Interviewer: The target is a DUF1145 domain-containing protein from a Myxococcales bacterium: MFILKGAPLQAARAAVLAGWGVGVAAWFVPGLASQRWIVPTLVGIHAIECFAFLPLLRKTGRDGNADLPMLLIFGAVHYLSLDRTPANSDAAEPS

The starting minibinder is: SRLVRKLVEALDSGDNERIVDAHDEYADDAKARGYDNDPGAVAFLIPLLEAMMITNFFRKLAAQ

Folding the sequences together gives this model.
Amino acid sequence: MFILKGAPLQAARAAVLAGWGVGVAAWFVPGLASQRWIVPTLVGIHAIECFAFLPLLRKTGRDGNADLPMLLIFGAVHYLSLDRTPANSDAAEPS
Amino acid sequence: SRLVRKLVEALDSGDNERIVDAHDEYADDAKARGYDNDPGAVAFLIPLLEAMMITNFFRKLAAQ
């Protein structure tokens, strides 16, 4: 299972936040008006990724309500940062 | 080529779980070849997964 972690994870998070920062600023700073496409694109892509990834994350036993804000902000970066082992896999129970 | 073929077959299946499993196998092989979560691997593997998931979403939408 590929899990995004460490410096690559931090770099990916920073790039996404920079994209949000520039995209939001484009609506308030006239010199950035040509960048107003960024926020709608981020929203669209991350909304698609929410539909795709939330069902998969629910199989891992995660609370989808906790993951939804993170997927809306970071999308696949959030998904790849998680341990995605299914909840009913290899749960050895002494009995 | 085997791993690329699995990615293509997973995408053709329309099953997001198959797609992420094929991507995980591709990424683990890349890690074994020396892409130890370095920035170059991240710069490729993240947009690859996003492109496949977005492609599958729009293909399903067009089929409705």
């Amino acid at each position: 299972m590929f899990i995004l972690k460490g410096a690559p994870l931090q770099a990916a998070r920073a790039a996404v936040l920079a994209g949000w920062g520039v995209g939001v600023a484009a609506w308030f700073v006239p010199g950035l008006a040509s960048q107003r496409w960024i926020v709608p694109t981020l929203v669209g892509i991350h909304a698609i990724e929410c539909f795709a990834f939330l069902p998969l994350l629910r199989k891992t036993g995660r609370d989808g309500n906790a993951d939804l804000p993170m997927l809306l902000i970071f999308g696949a970066v959030h998904y790849l940062s998680l341990d995605r082992t299914p909840a009913n896999s290899d749960a050895a129970e002494p009995s | 080529s085997r791993l690329v073929r699995k990615l293509v077959e997973a995408l053709d299946s329309g099953d997001n779980e198959r797609i992420v499993d094929a991507h995980d196998e591709y990424a683990d092989d890349a890690k074994a070849r020396g892409y130890d979560n370095d920035p170059g691997a991240v710069a490729f593997l993240i947009p690859l997964l996003e492109a496949m998931m977005i492609t599958n979403f729009f293909r399903k939408l067009a089929a409705q």

Designer: Every structure and effect on binding here is computed, not measured.

Interviewer: The first step is Val20Glu/Leu45Glu/Phe58Leu. Binder Val20 touches target Leu56 and Tyr79, Leu45 meets target Phe2, and Phe58 meets target Ile48. What happens?

Designer: It underperforms badly in silico, and no reliable complex emerges. Burying two charges against hydrophobic residues is a plausible cause, though no swap is isolated.

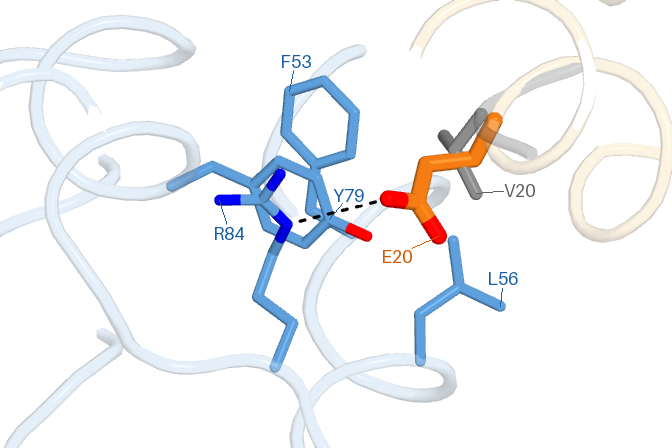
Val20Glu beside target Phe53, Leu56, Tyr79 and Arg84, with the old side chain gray, the new one orange and target residues blue. Dashes in these pictures mark polar contacts in a single prediction; the text follows the consensus of the predictions, so the two can differ.

Interviewer: What about Leu49Phe, in helix 3? That leucine sits against target Phe53, Tyr79 and Leu80.

Designer: It is computed to be strongly unfavorable. The binder's placement becomes uncertain, perhaps because the rigid ring cannot fit leucine's space.

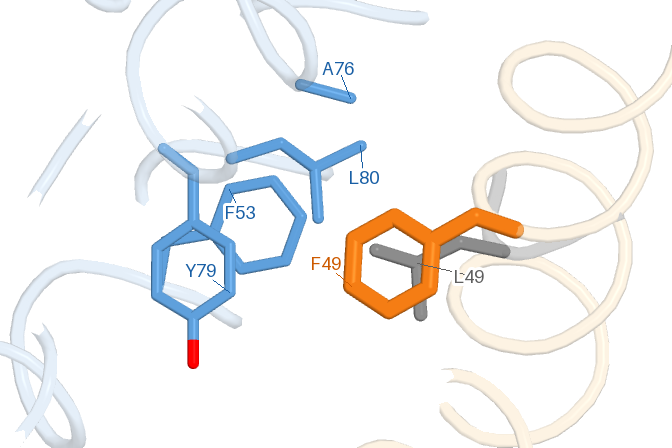
Leu49Phe with target Phe53, Ala76, Tyr79 and Leu80.

Interviewer: In binder helix 2, Glu17 touches target Leu56 and forms a salt bridge with Lys59. How does Glu17Asn fare?

Designer: It underperforms in silico. Asparagine keeps the Leu56 contact and hydrogen-bonds to Lys59, probably a poor substitute for pairing opposite charges.

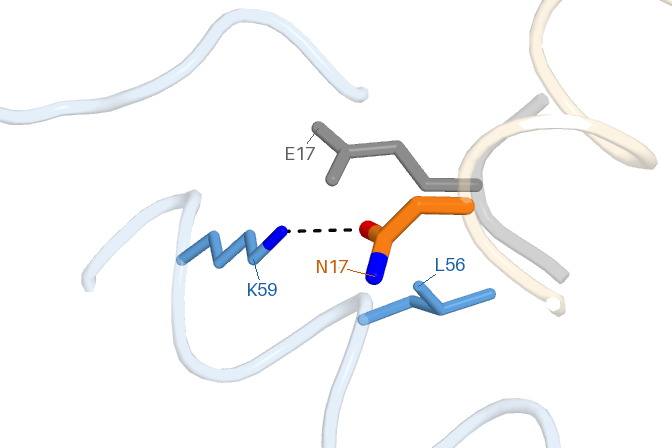
Glu17Asn with target Leu56 and Lys59.

Interviewer: And Asp38Tyr, at a loop position with no lasting target contact?

Designer: The computed effect is neutral. Tyrosine finds no steady partner either, so aspartate stays.

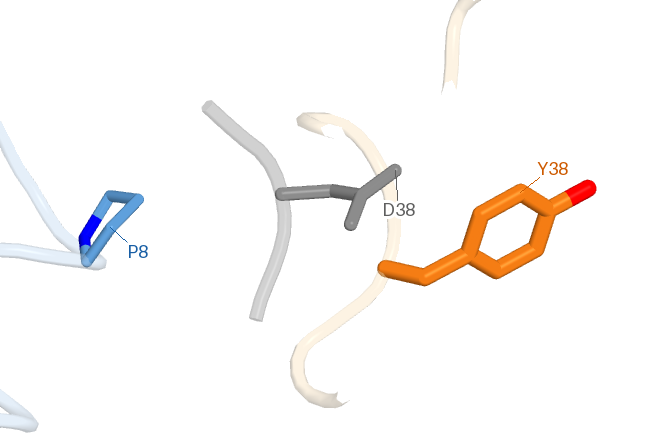
Asp38Tyr near target Pro8.

Interviewer: Its loop neighbor Asn37 also lacks a steady contact. What does Asn37Glu do?

Designer: Essentially nothing in silico. Glutamate doesn't engage the target, and the starting design remains the running best.

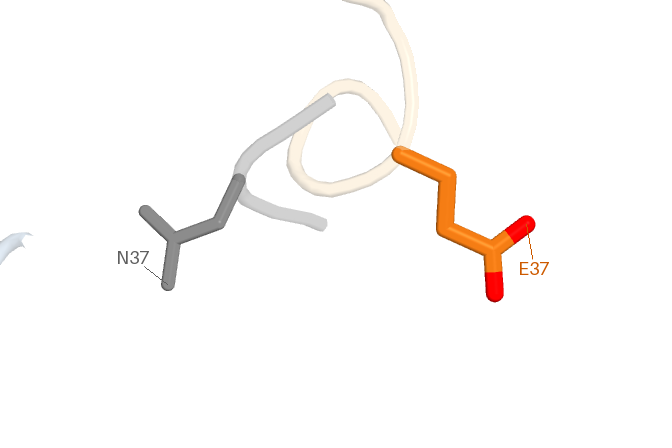
Asn37Glu, with the old binder overlaid on the new pose and no target residue near enough to draw.

Interviewer: Next is Tyr26Ala/Asp28Asn/Asn37Gln. Of these, only Asp28, in helix 2, holds the target, touching Met1 and hydrogen-bonding to its backbone.

Designer: The trio is computed to be favorable and becomes the running best. Gln37 hydrogen-bonds to the backbone of target Ile3 and Lys5 and lies against Leu4 and Lys5. Ala26 has no steady contact, Asn28 grazes target Met1 and Phe2, and binder His23 now meets target Leu80. Glutamine's longer reach may help, but this step cannot assign credit.

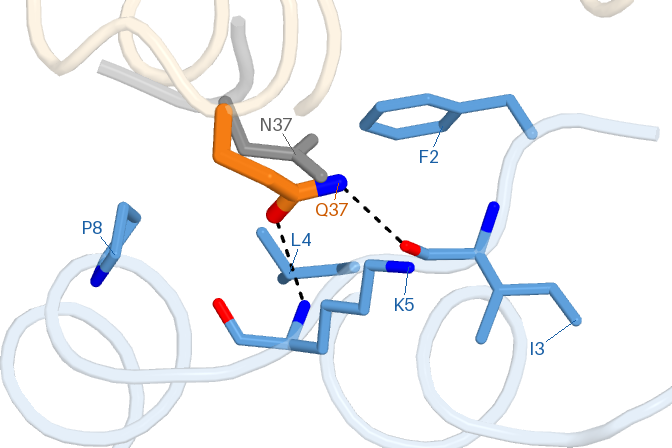
Asn37Gln with target Phe2, Ile3, Leu4, Lys5 and Pro8.

Interviewer: Binder Ile54, in helix 3, rests on target Ile45. What comes of Ile54Val?

Designer: It outperforms the running best in silico and is kept. Valine meets target Ile48 instead; the smaller side chain may let the helices settle together more comfortably.

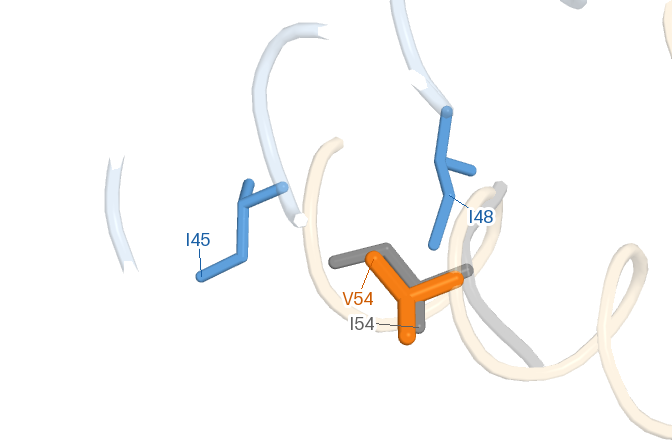
Ile54Val with target Ile45 and Ile48.

Interviewer: And Asp24Ser, in helix 2? The aspartate touches target Met1, hydrogen-bonds to the Phe2 backbone and pairs with Arg84.

Designer: That is computed to be very unfavorable. Serine holds none of those partners. Binder Asn28 and Lys31 gain backbone bonds to target Phe2 and Met1, respectively, but Val54 and Phe58 lose target Ile48, and Phe57 loses target Phe51. The aspartate may anchor the whole binder's orientation.

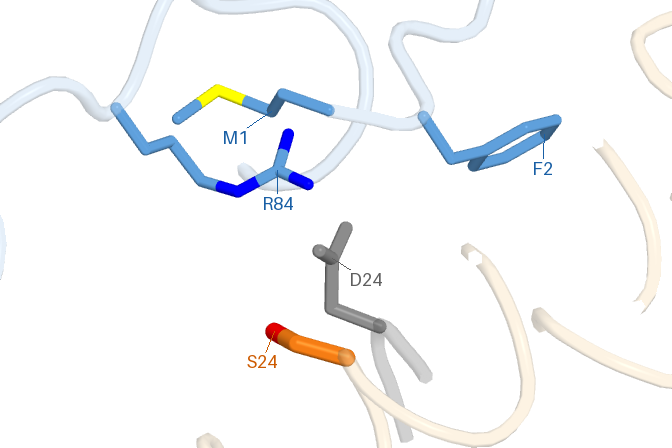
Asp24Ser with target Met1, Phe2 and Arg84.

Interviewer: How about Val20Phe/Gln37Val? Valine contacts target Leu56 and Tyr79, while glutamine holds target Ile3 through Lys5.

Designer: The pair underperforms severely in silico, leaving no trustworthy binding arrangement. Phenylalanine may crowd its site, and valine's side chain cannot hydrogen-bond. Either could be responsible.

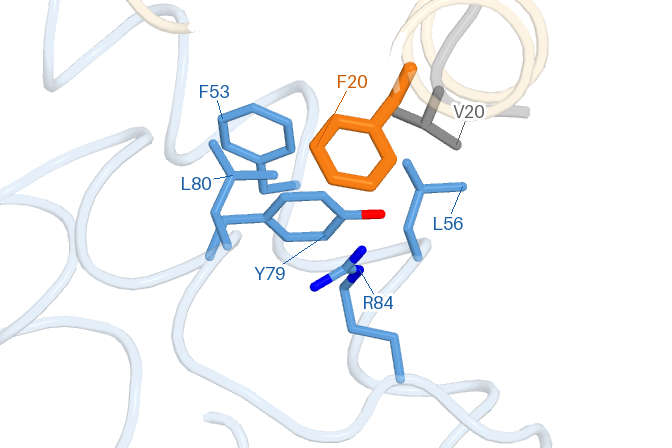
Val20Phe overlaid on the earlier design's pose, with target Phe53, Leu56, Tyr79, Leu80 and Arg84.

Interviewer: Then Leu49Phe/Phe57Arg, both in helix 3. Leu49 meets target Phe53, Tyr79 and Leu80, and Phe57 meets target Ile48 and Phe51.

Designer: This is computed to be highly unfavorable, again without a dependable complex. Leu49Phe did that alone earlier, so we learn little about arginine.

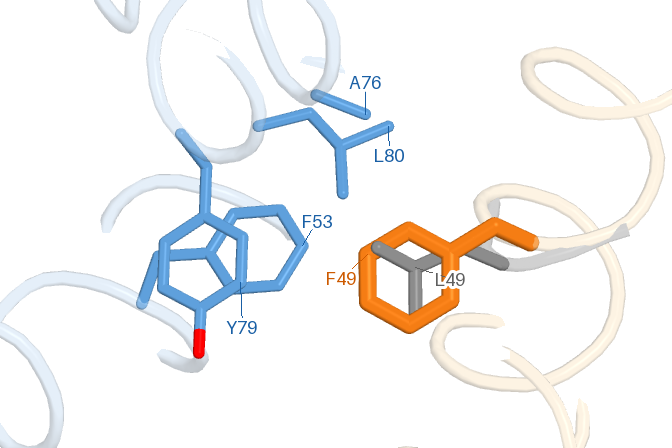
Leu49Phe beside target Phe53, Ala76, Tyr79 and Leu80.

Interviewer: What of Asn16Asp/Glu50Ser? Asn16, in helix 2, brushes target Ala52 and Leu56. Glu50, in helix 3, lies against target Glu49 and Ala76.

Designer: It outperforms in silico, and both swaps carry forward. Asp16 still only brushes the same residues, while Ser50 hydrogen-bonds to target Glu49. Replacing repulsion between two acids with a hydrogen bond is the likely benefit, although neither swap appears alone.

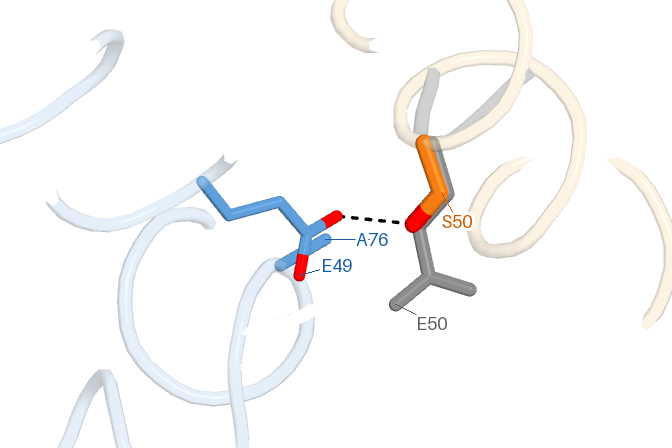
Glu50Ser with target Glu49 and Ala76.

Interviewer: Now Gln37Asn/Met53Leu/Val54Ile. Gln37 holds target Ile3 through Lys5; in helix 3, Met53 covers target Ala52 and Phe53, and Val54 touches target Ile48.

Designer: It underperforms by a wide margin in silico. Asn37 merely skims target Pro8, Leu53 keeps methionine's partners, and Ile54 returns to target Ile45. Binder Asp16 settles against target Ala52. I suspect the lost loop bonds, but the other swaps may contribute.

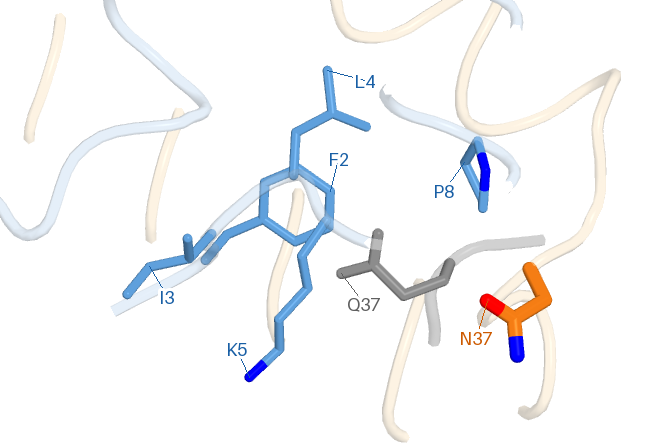
Gln37Asn with target Phe2, Ile3, Leu4, Lys5 and Pro8.

Interviewer: And Gln37Glu alone, changing the amide that bonds to target Ile3 and Lys5?

Designer: It is computed to be sharply unfavorable. Glutamate only grazes target Pro8. It has glutamine's length but cannot donate a hydrogen bond to a backbone carbonyl, which suggests that the amide matters as well as the reach.

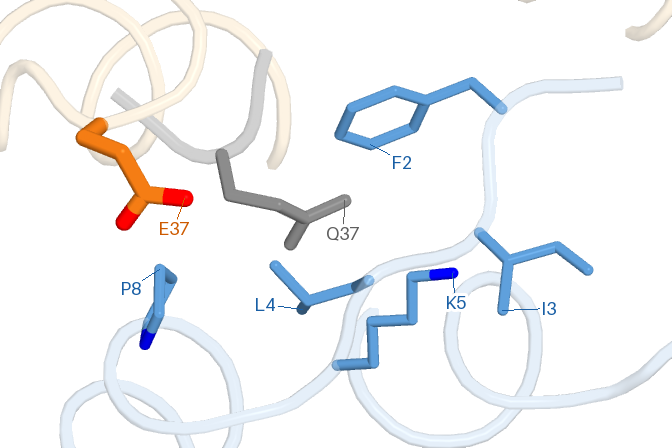
Gln37Glu with target Phe2, Ile3, Leu4, Lys5 and Pro8.

Interviewer: Val20Ile adds one carbon where the binder meets target Leu56 and Tyr79. What follows?

Designer: It underperforms heavily in silico. Isoleucine touches target Phe53 and Tyr79. Binder Asp24 loses target Met1 and its Phe2 bond, and Gln37 loses its bond to target Ile3, while Asn28 and Gln37 lean on target Phe2 and Pro8, respectively. Even a little extra bulk seems to shift the binder.

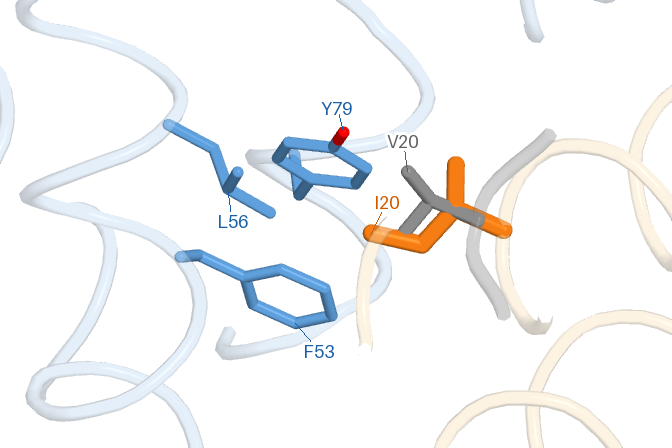
Val20Ile with target Phe53, Leu56 and Tyr79.

Interviewer: What about Gln37His, at the loop's contact with target Ile3 through Lys5?

Designer: That swap is computed to be very unfavorable. Histidine finds no stable partner, perhaps because its ring cannot reproduce glutamine's bonding geometry. Binder Val20 loses target Leu56, and Asp24 loses target Met1 and its Phe2 bond, though Asn28 now rests against target Phe2.

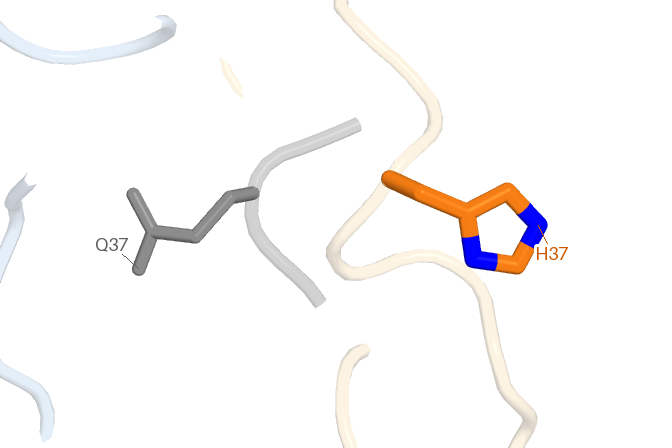
Gln37His, with the old binder overlaid on the new pose and no target residue near enough to draw.

Interviewer: Next, Asn28Leu/Ser50His. In the running best, Asn28 hydrogen-bonds to the target's Phe2 backbone, and Ser50 to target Glu49.

Designer: Together they greatly underperform in silico. Leu28 touches target Met1 and Phe2. His50 keeps the hydrogen bond and presses on target Ile45, Glu49 and Ala76, and binder Leu49 also reaches Ala76. However, Gln37 loses both backbone bonds and its packing against target Lys5. The added packing may come at the loop's expense.

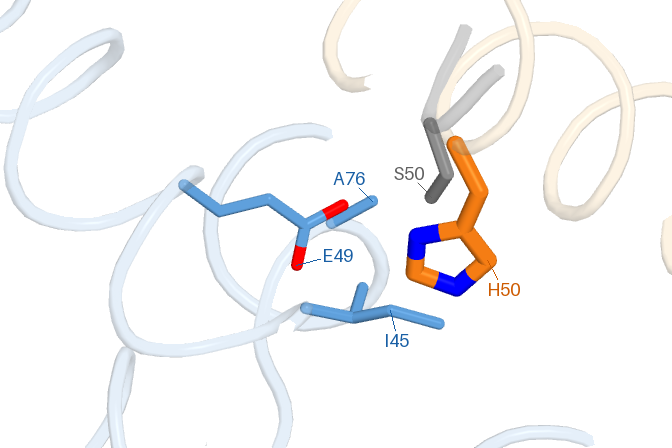
Ser50His with target Ile45, Glu49 and Ala76.

Interviewer: And Met53Ile, where methionine covers target Ala52 and Phe53?

Designer: It is computed to be favorable and is kept. Isoleucine retains both partners and adds target Glu49. Its branched, less flexible side chain may fit this surface more snugly.

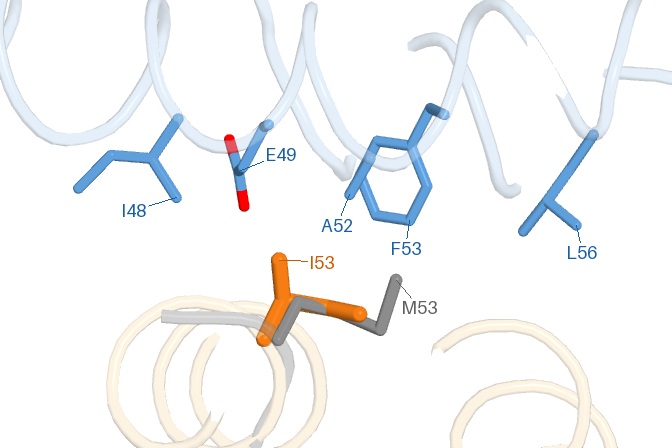
Met53Ile with target Ile48, Glu49, Ala52, Phe53 and Leu56.

Interviewer: Which design is best overall?

Designer: The one carrying Asn16Asp/Tyr26Ala/Asp28Asn/Asn37Gln/Glu50Ser/Met53Ile/Ile54Val. It far outperforms the start in silico, with a confidently predicted interface: SRLVRKLVEALDSGDDERIVDAHDEAANDAKARGYDQDPGAVAFLIPLLSAMIVTNFFRKLAAQ

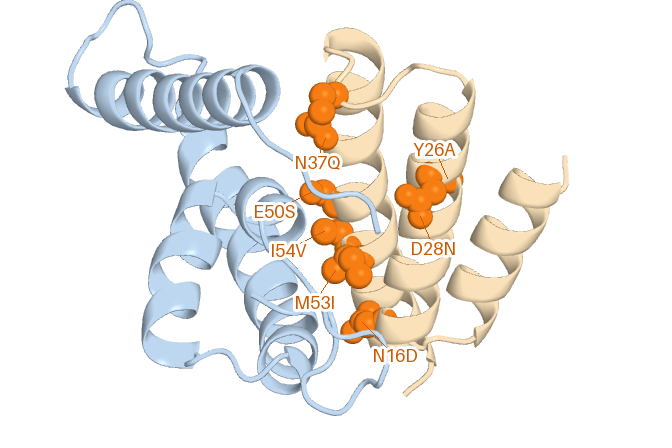
The final complex, with the target pale blue, the binder pale orange and side chains that differ from the start as orange spheres.

Interviewer: So what does this target want from a binder?

Designer: The predictions favor closely fitted hydrophobic packing. Binder Val20 and Leu49 cover the target's Phe53, Leu56, Tyr79 and Leu80 patch, Ile53 sits alongside, and Val54, Phe57 and Phe58 gather around target Ile48.

They also favor specific polar partners: acids at binder positions 17 and 24 for target Lys59 and Arg84, glutamine at 37 for the target's Ile3 and Lys5 backbone, and probably a small hydrogen-bond donor at 50, facing target Glu49.

They argue against extra bulk at binder positions 20 and 49, removing either salt bridge, or replacing Gln37. Added contacts are not expected to help if they cost those anchors.